Student: The target is the AraC/XylS-type helix-turn-helix domain of the Yersinia pestis F1 operon positive regulatory protein: NSIIQYIEENLESKFINIDCLVLYSGFSRRYLQISFKEYVGMPIGTYIRVRRASRAAALLRLTRLTIIEISAKLFYDSQQTFTREFKKIFGYTPRQYRMI

The starting binder is a nanobody: EVQLVESGGGVVQPGGSLRLSCAASGFTISSYMMYWYRQAAGIERELIAAITSRGETLYVDSVKGRFTISRDNSENTMYLQMNSLRAEDTGLYYCARQKYPGYSYYDDGETVGSWGQGTLVTVSS

In silico complex, binder last:
Amino acid sequence: NSIIQYIEENLESKFINIDCLVLYSGFSRRYLQISFKEYVGMPIGTYIRVRRASRAAALLRLTRLTIIEISAKLFYDSQQTFTREFKKIFGYTPRQYRMI
Amino acid sequence: EVQLVESGGGVVQPGGSLRLSCAASGFTISSYMMYWYRQAAGIERELIAAITSRGETLYVDSVKGRFTISRDNSENTMYLQMNSLRAEDTGLYYCARQKYPGYSYYDDGETVGSWGQGTLVTVSS
């Protein structure tokens, strides 16, 4: 699926939400939401949020980047937003996750 | 109260140009992702251009190179410069604001929090 590939290739290079995908693909927002959920098994917005957090998890384990640097690299509005969203998905703050 | 007021629509010949304006009030335009949508008769509104809170611009392929989205933060106004207009560009043009400020994501919810009332663009020979 070219949408999945586009998301994965750009998590660190630009801001991505469903509107970006509408503009990229030319498909309607409704069509993208319905078709993506049917093929992937989760809403497209949820997929993006999970993939950003998963990329953050990899950066926490594999690099020395600070929490602030990771949050900026993955286009979170702030470290506080990053911490909240990461904990929601992984059950740990980014700092906690890096230590385990 | 959040308000978005479009202006600048009109009748123009193919190949012509128009500049649409979207005057915003009740919020700071640079804090949100902002959109232009258009709606041709009998068709759902389609997103055609966006500008992020940091000023990055995005376009659908059908308008790339012809339309330019921009904003003037001191005037709290967004613009759409439309060049090389075609008959297929005819429709109501809406400005819109993202529901939440910044780079927020939404699951299945609506991403637009506020709409203007639209300005009509007619491209006819």
């Amino acid at each position: 699926n070219s949408i999945i590939q586009y998301i994965e290739e750009n998590l660190e290079s630009k801001f991505i939400n469903i509107d970006c995908l509408v503009l990229y693909s030319g498909f309607s927002r409704r069509y993208l939401q319905i078709s993506f959920k049917e093929y992937v098994g989760m809403p497209i917005g949820t997929y993006i949020r999970v993939r950003r957090a998963s990329r953050a998890a990899a950066l926490l384990r594999l690099t020395r980047l600070t929490i602030i640097e990771i949050s900026a690299k993955l286009f979170y509005d702030s470290q506080q937003t990053f911490t909240r969203e990461f904990k929601k998905i992984f059950g740990y703050t980014p700092r906690q996750y890096r230590m385990i | 109260e959040v308000q978005l007021v479009e202006s600048g629509g009109g009748v123009v010949q193919p190949g012509g140009s128009l500049r649409l304006s979207c005057a915003a009030s009740g919020f700071t335009i640079s804090s949100y992702m902002m959109y232009w949508y258009r709606q041709a008769a009998g068709i759902e509104r389609e997103l055609i251009a966006a500008i992020t809170s940091r000023g990055e611009t995005l376009y659908v392929d059908s308008v790339k190179g012809r339309f330019t989205i921009s904003r003037d933060n001191s005037e709290n106004t967004m613009y759409l410069q439309m060049n090389s207009l075609r008959a297929e560009d005819t429709g109501l043009y809406y400005c819109a604001r993202q529901k939440y400020p910044g780079y927020s994501y939404y699951d299945d919810g609506e991403t637009v929090g506020s709409w203007g009332q639209g300005t009509l663009v007619t491209v006819s020979s």

Where do they meet?

Tutor: On a mostly helical surface. The target offers hydrophobic side chains at F15, V22, L23, F75 and Y76, among charged ones such as D19, R29, R49, R52 and D77. The nanobody covers this site with CDR3, parts of CDR1 and CDR2, and some framework. Numbering is sequential along each chain, not an antibody scheme. All structures and outcomes here are predictions, with no experimental measurements behind them.

Student: The first trial is Y35N in CDR1, where the tyrosine lies against target D19 and hydrogen-bonds to it. What happens?

Tutor: Predicted affinity decreases. N35 hardly reaches D19, and although binder Q98 gains hydrogen bonds to target N17 and D19, the tyrosine's length and ring seem hard to replace.

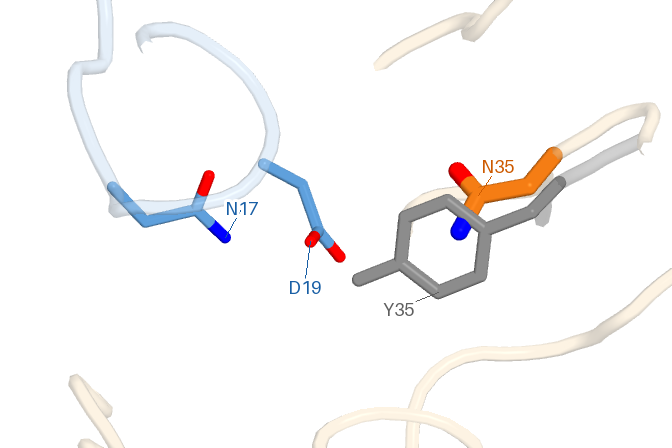
Y35N beside target N17 and D19, with the old side chain gray, the new one orange and target residues blue. Dashes in these pictures mark polar contacts in a single prediction; the text counts only contacts that most of the models share.

Student: What about L58A/G102S/Y103S? Binder L58 touches target C20 and L23, G102 grazes D77, and Y103 meets F15 and F75 while its backbone bonds to D77.

Tutor: The combination is predicted to be deleterious. No reliable pose emerges. Removing two large side chains probably costs hydrophobic contact, but no single mutation can be blamed.

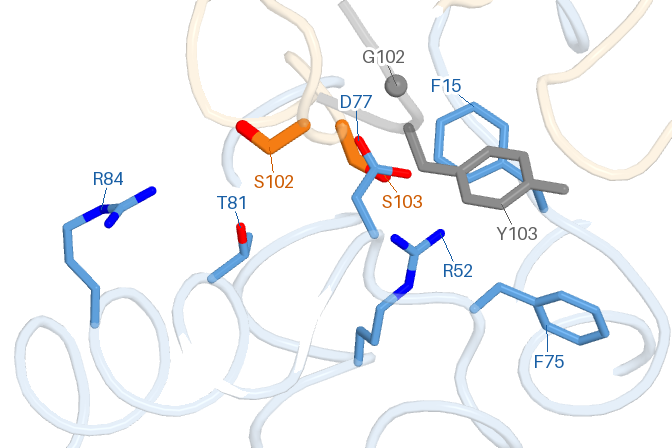
Y103S and G102S, with target residues including F15, F75 and D77.

Student: And T111S in CDR3? The threonine hydrogen-bonds to target D19 and R29 and rests against D19.

Tutor: The modelled interaction gets stronger, making this the running best. Serine keeps both bonds, and the backbones of binder D107 and D108 gain bonds to target R29 and Q33. Losing the methyl group may let this version of the loop settle differently.

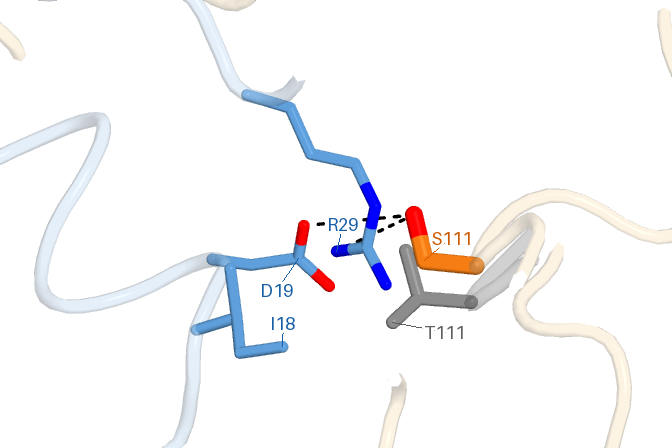
T111S with target I18, D19 and R29.

Student: Suppose that serine, bonded to D19 and R29, is lengthened by S111Q.

Tutor: That is inferior by the score. Glutamine leans on R29 but makes neither hydrogen bond, and the two new backbone bonds vanish. It is probably too long to occupy the hydroxyl's place.

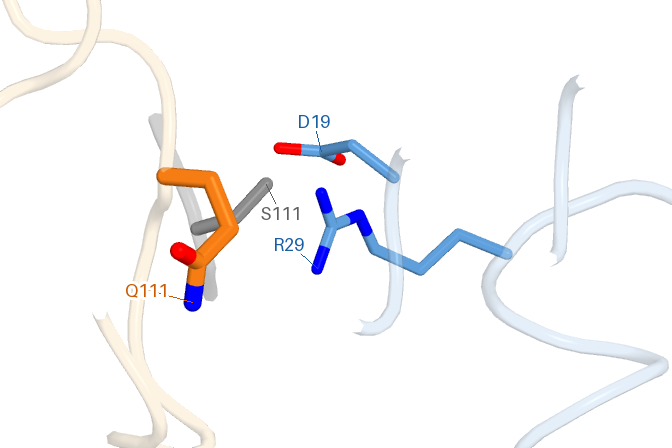
S111Q with target D19 and R29.

Student: Binder S104, in CDR3, only brushes target F15. How does S104L fare?

Tutor: Predicted affinity falls. Leucine contacts target R52 and Y76, and its backbone bonds to D77, but binder D107 and D108 lose their backbone bonds to R29 and Q33. The local gain may come at the expense of the rest of the loop.

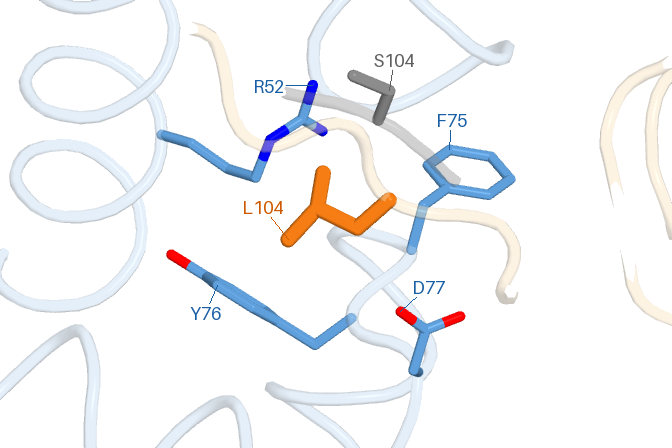
S104L with target R52, F75, Y76 and D77, the old binder laid onto the new pose.

Student: In the running best, L58 of CDR2 sits against target C20. What does L58Y do?

Tutor: It is predicted to be beneficial and is carried forward. Tyrosine covers target C20 and L23 and hydrogen-bonds to the backbone of F15. It likely suits this spot by pairing a nonpolar ring with a polar tip.

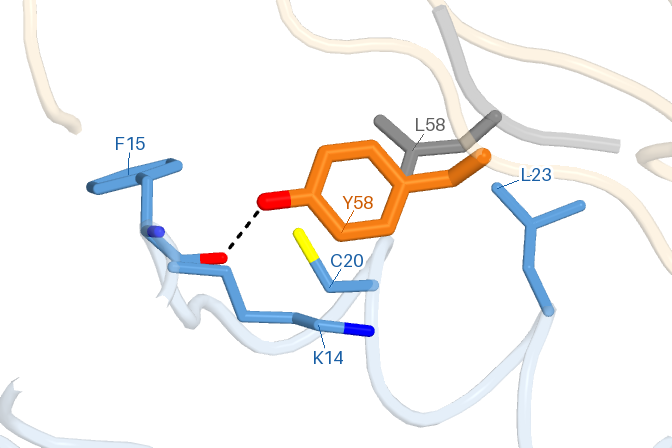
L58Y with target K14, F15, C20 and L23.

Student: Then Y105Q/D107T/S111W? Binder Y105 contacts target F15, I48, R49 and R52, bonding to R52. D107 lightly touches I18 and R29, and S111 bonds to D19 and R29.

Tutor: The modelled interaction gets much weaker, and there is no trustworthy pose to inspect. Losing an aromatic contact while replacing a small hydroxyl with a bulky ring is a plausible cause, though the mutations cannot be separated.

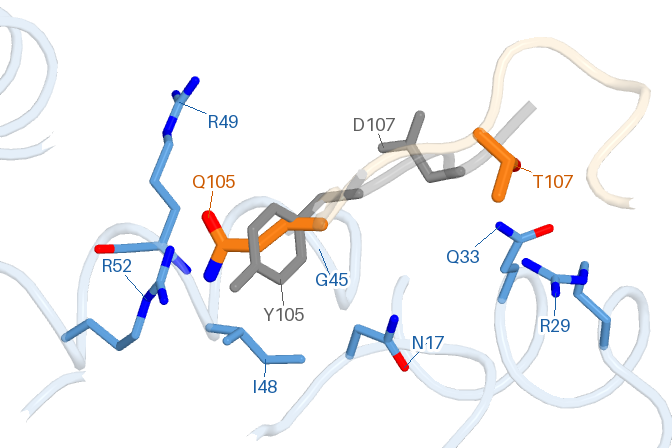
Y105Q and D107T, with target residues including R29, I48, R49 and R52.

Student: Binder R54, in CDR2, skims target A72, F75 and Y76. What comes of R54W?

Tutor: It is inferior to the running best by the score. Tryptophan lies against target F15, F75 and Y76, but binder Y103 loses its packing with F75 and D77. The two rings may compete for one patch.

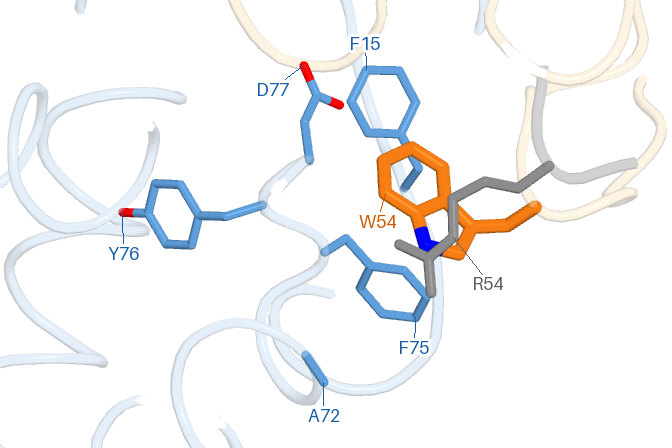
R54W with target F15, A72, F75, Y76 and D77.

Student: How about E56Q/Q98S/Y106N? E56 in CDR2 grazes target F15 and F75. In CDR3, Q98 grazes N17, and Y106 has no consistent partner.

Tutor: Predicted affinity increases, and all three join the running best. Q56 contacts target K14, S98 has no lasting contact, and N106 just reaches R29. The backbone of binder S104 also gains a bond to target N17. These modest changes neither clearly explain the gain nor show which mutation provides it.

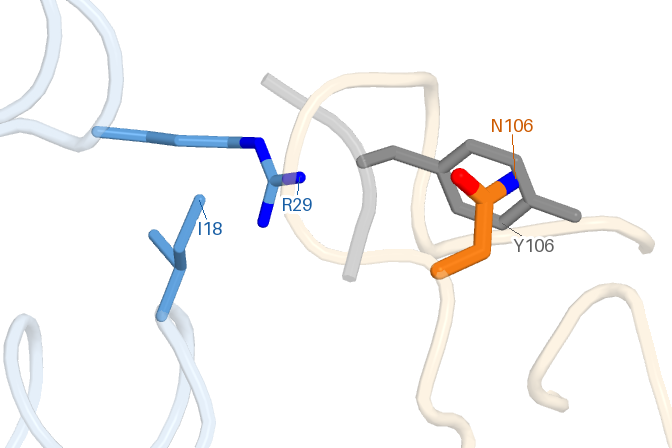
Y106N with target I18 and R29.

Student: Binder D108 in CDR3 now forms a salt bridge with target R49. What is the effect of D108Y?

Tutor: The mutation is predicted to be deleterious. Tyrosine rests on target P43 instead, the salt bridge is gone, and binder S104 and Y105 lose contacts too. A negative charge apparently serves better near that arginine.

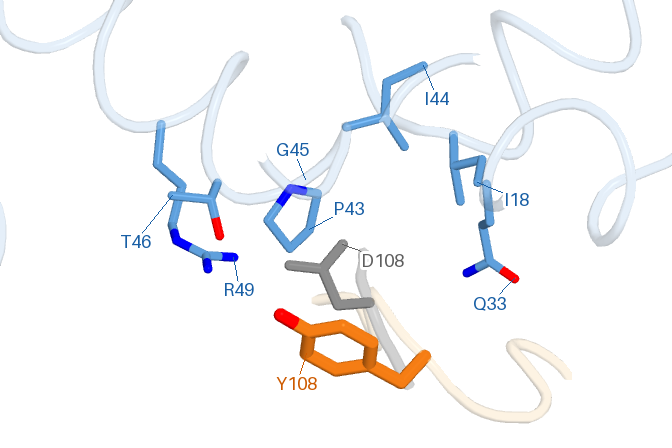
D108Y with target residues including P43 and R49.

Student: And M33S/Y35N/P101N? M33 in CDR1 lightly touches target F15, N17, D19 and C20, Y35 bonds to D19, and P101 in CDR3 brushes D77.

Tutor: Predicted affinity decreases sharply, and the binder cannot be placed with confidence. Y35N is unfavorable alone in the starting design, so it may contribute. Losing the proline might also loosen CDR3.

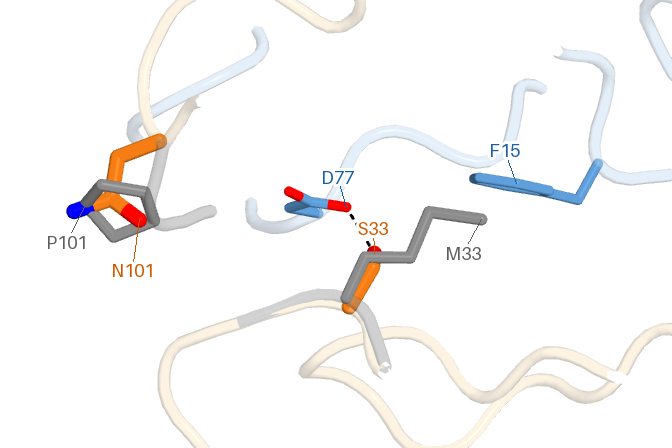
M33S and P101N with target F15 and D77, the old binder laid onto the new pose.

Student: Binder Y103 spreads over target F15, F75, Y76 and D77, with a backbone bond to D77. What happens with Y103D?

Tutor: It is predicted to be neutral, so the running best keeps tyrosine. Aspartate still touches F15, and its backbone bonds to N17 and D77, though its charge sits near the likewise negative D77. New contacts from binder M33 and R54 may offset the missing ring.

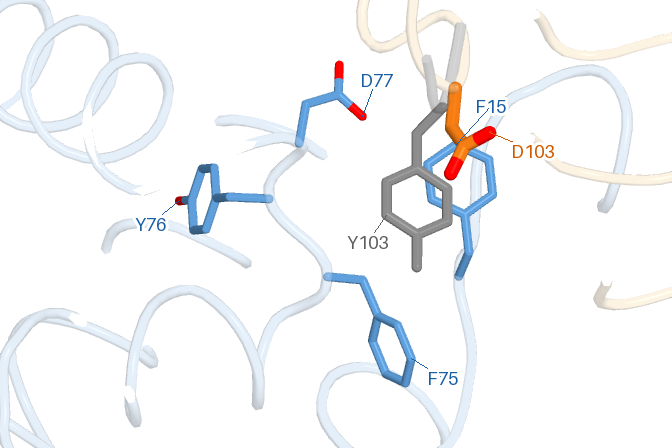
Y103D with target F15, F75, Y76 and D77.

Student: What about the reversal Y58L? The tyrosine covers target C20 and L23 and bonds to the F15 backbone.

Tutor: The modelled interaction gets weaker. Leucine still touches C20 and L23 but cannot make the hydrogen bond. Other contacts shift too, yet both directions of this swap suggest that the bond matters.

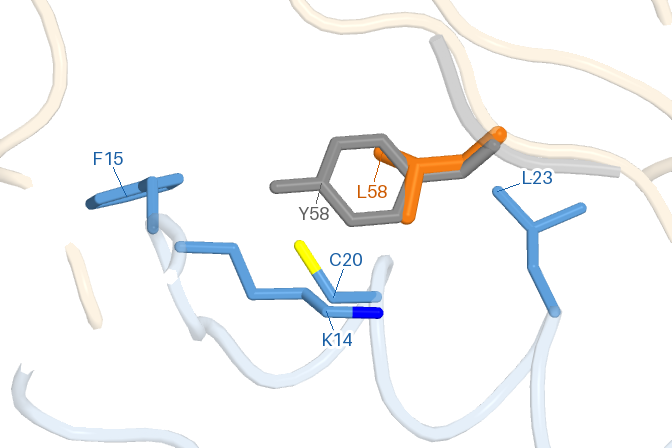
Y58L with target K14, F15, C20 and L23.

Student: How does S111N go, replacing the hydroxyl that bonds to target D19 and R29?

Tutor: By the score it is inferior. The binder adopts a different pose, with asparagine touching target F15 and bonding to N17. As with glutamine, an amide seems unable to stand in for the hydroxyl.

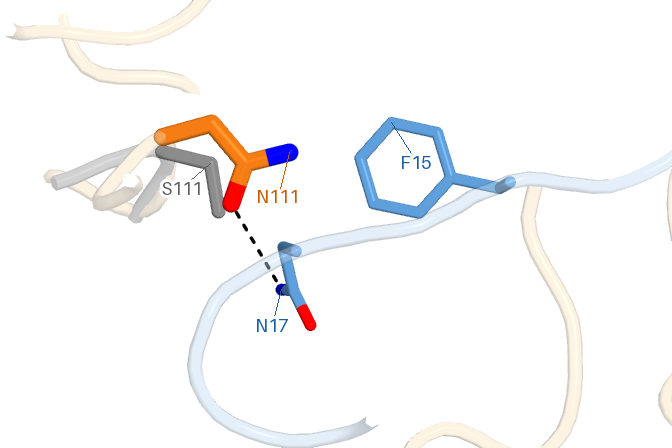
S111N with target F15 and N17, the old binder laid onto the new pose.

Student: And S111T, from that same serine bridging D19 and R29?

Tutor: Predicted affinity is about unchanged, and serine stays. Threonine keeps both bonds and packs against both partners. Serine's earlier advantage thus seems to depend on the surrounding design, while the shared hydroxyl is likely what counts.

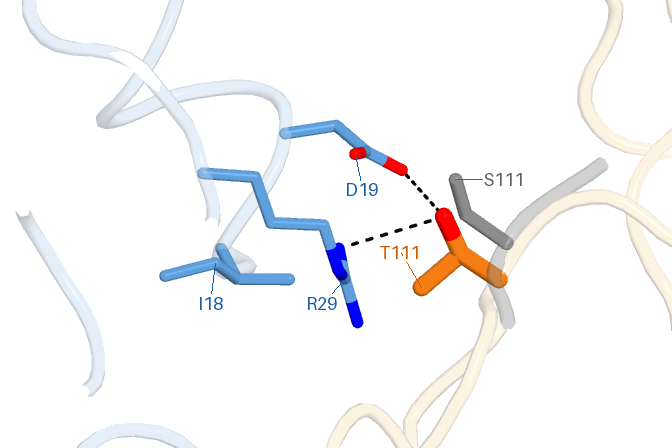
S111T with target I18, D19 and R29.

Student: Which design is best overall?

Tutor: The one carrying E56Q/L58Y/Q98S/Y106N/T111S. It is far superior to the start by the score, with moderate confidence in its predicted interface. Its sequence is: EVQLVESGGGVVQPGGSLRLSCAASGFTISSYMMYWYRQAAGIERELIAAITSRGQTYYVDSVKGRFTISRDNSENTMYLQMNSLRAEDTGLYYCARSKYPGYSYNDDGESVGSWGQGTLVTVSS

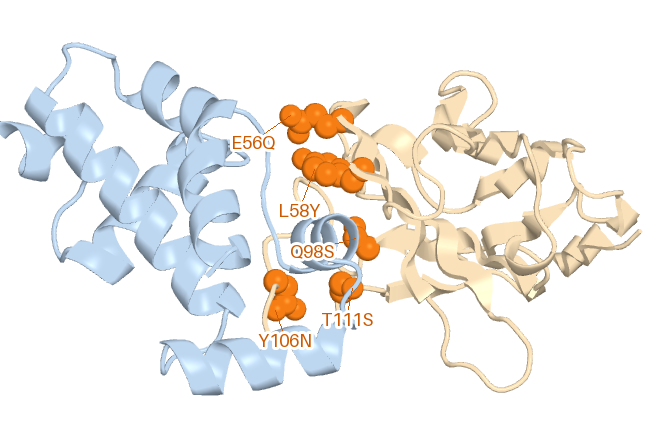
The whole final complex, target pale blue and binder pale orange, with side chains that differ from the start as orange spheres.

Student: So what does this target want from a binder?

Tutor: The predictions favor a small hydroxyl side chain at binder position 111, bridging target D19 and R29. They favor tyrosine at 35 to reach D19, tyrosine at 58 to cover C20 and L23 while bonding to the F15 backbone, and aspartate at 108 to pair with R49. Q56, S98 and N106 are supported only as a group.

In the model, binder L47 also covers target V22 and L23, Y103 and Y105 lie around target F15 and D77, and the CDR3 backbone bonds to N17, R29 and D77. The ring at 103 appears replaceable, at least by aspartate.

The predictions argue against amides at 111, shortening 35 or 58, and swapping the charge at 108 for a ring. They also disfavor tryptophan at 54 and leucine at 104, where new hydrophobic contacts come with losses elsewhere in the interface.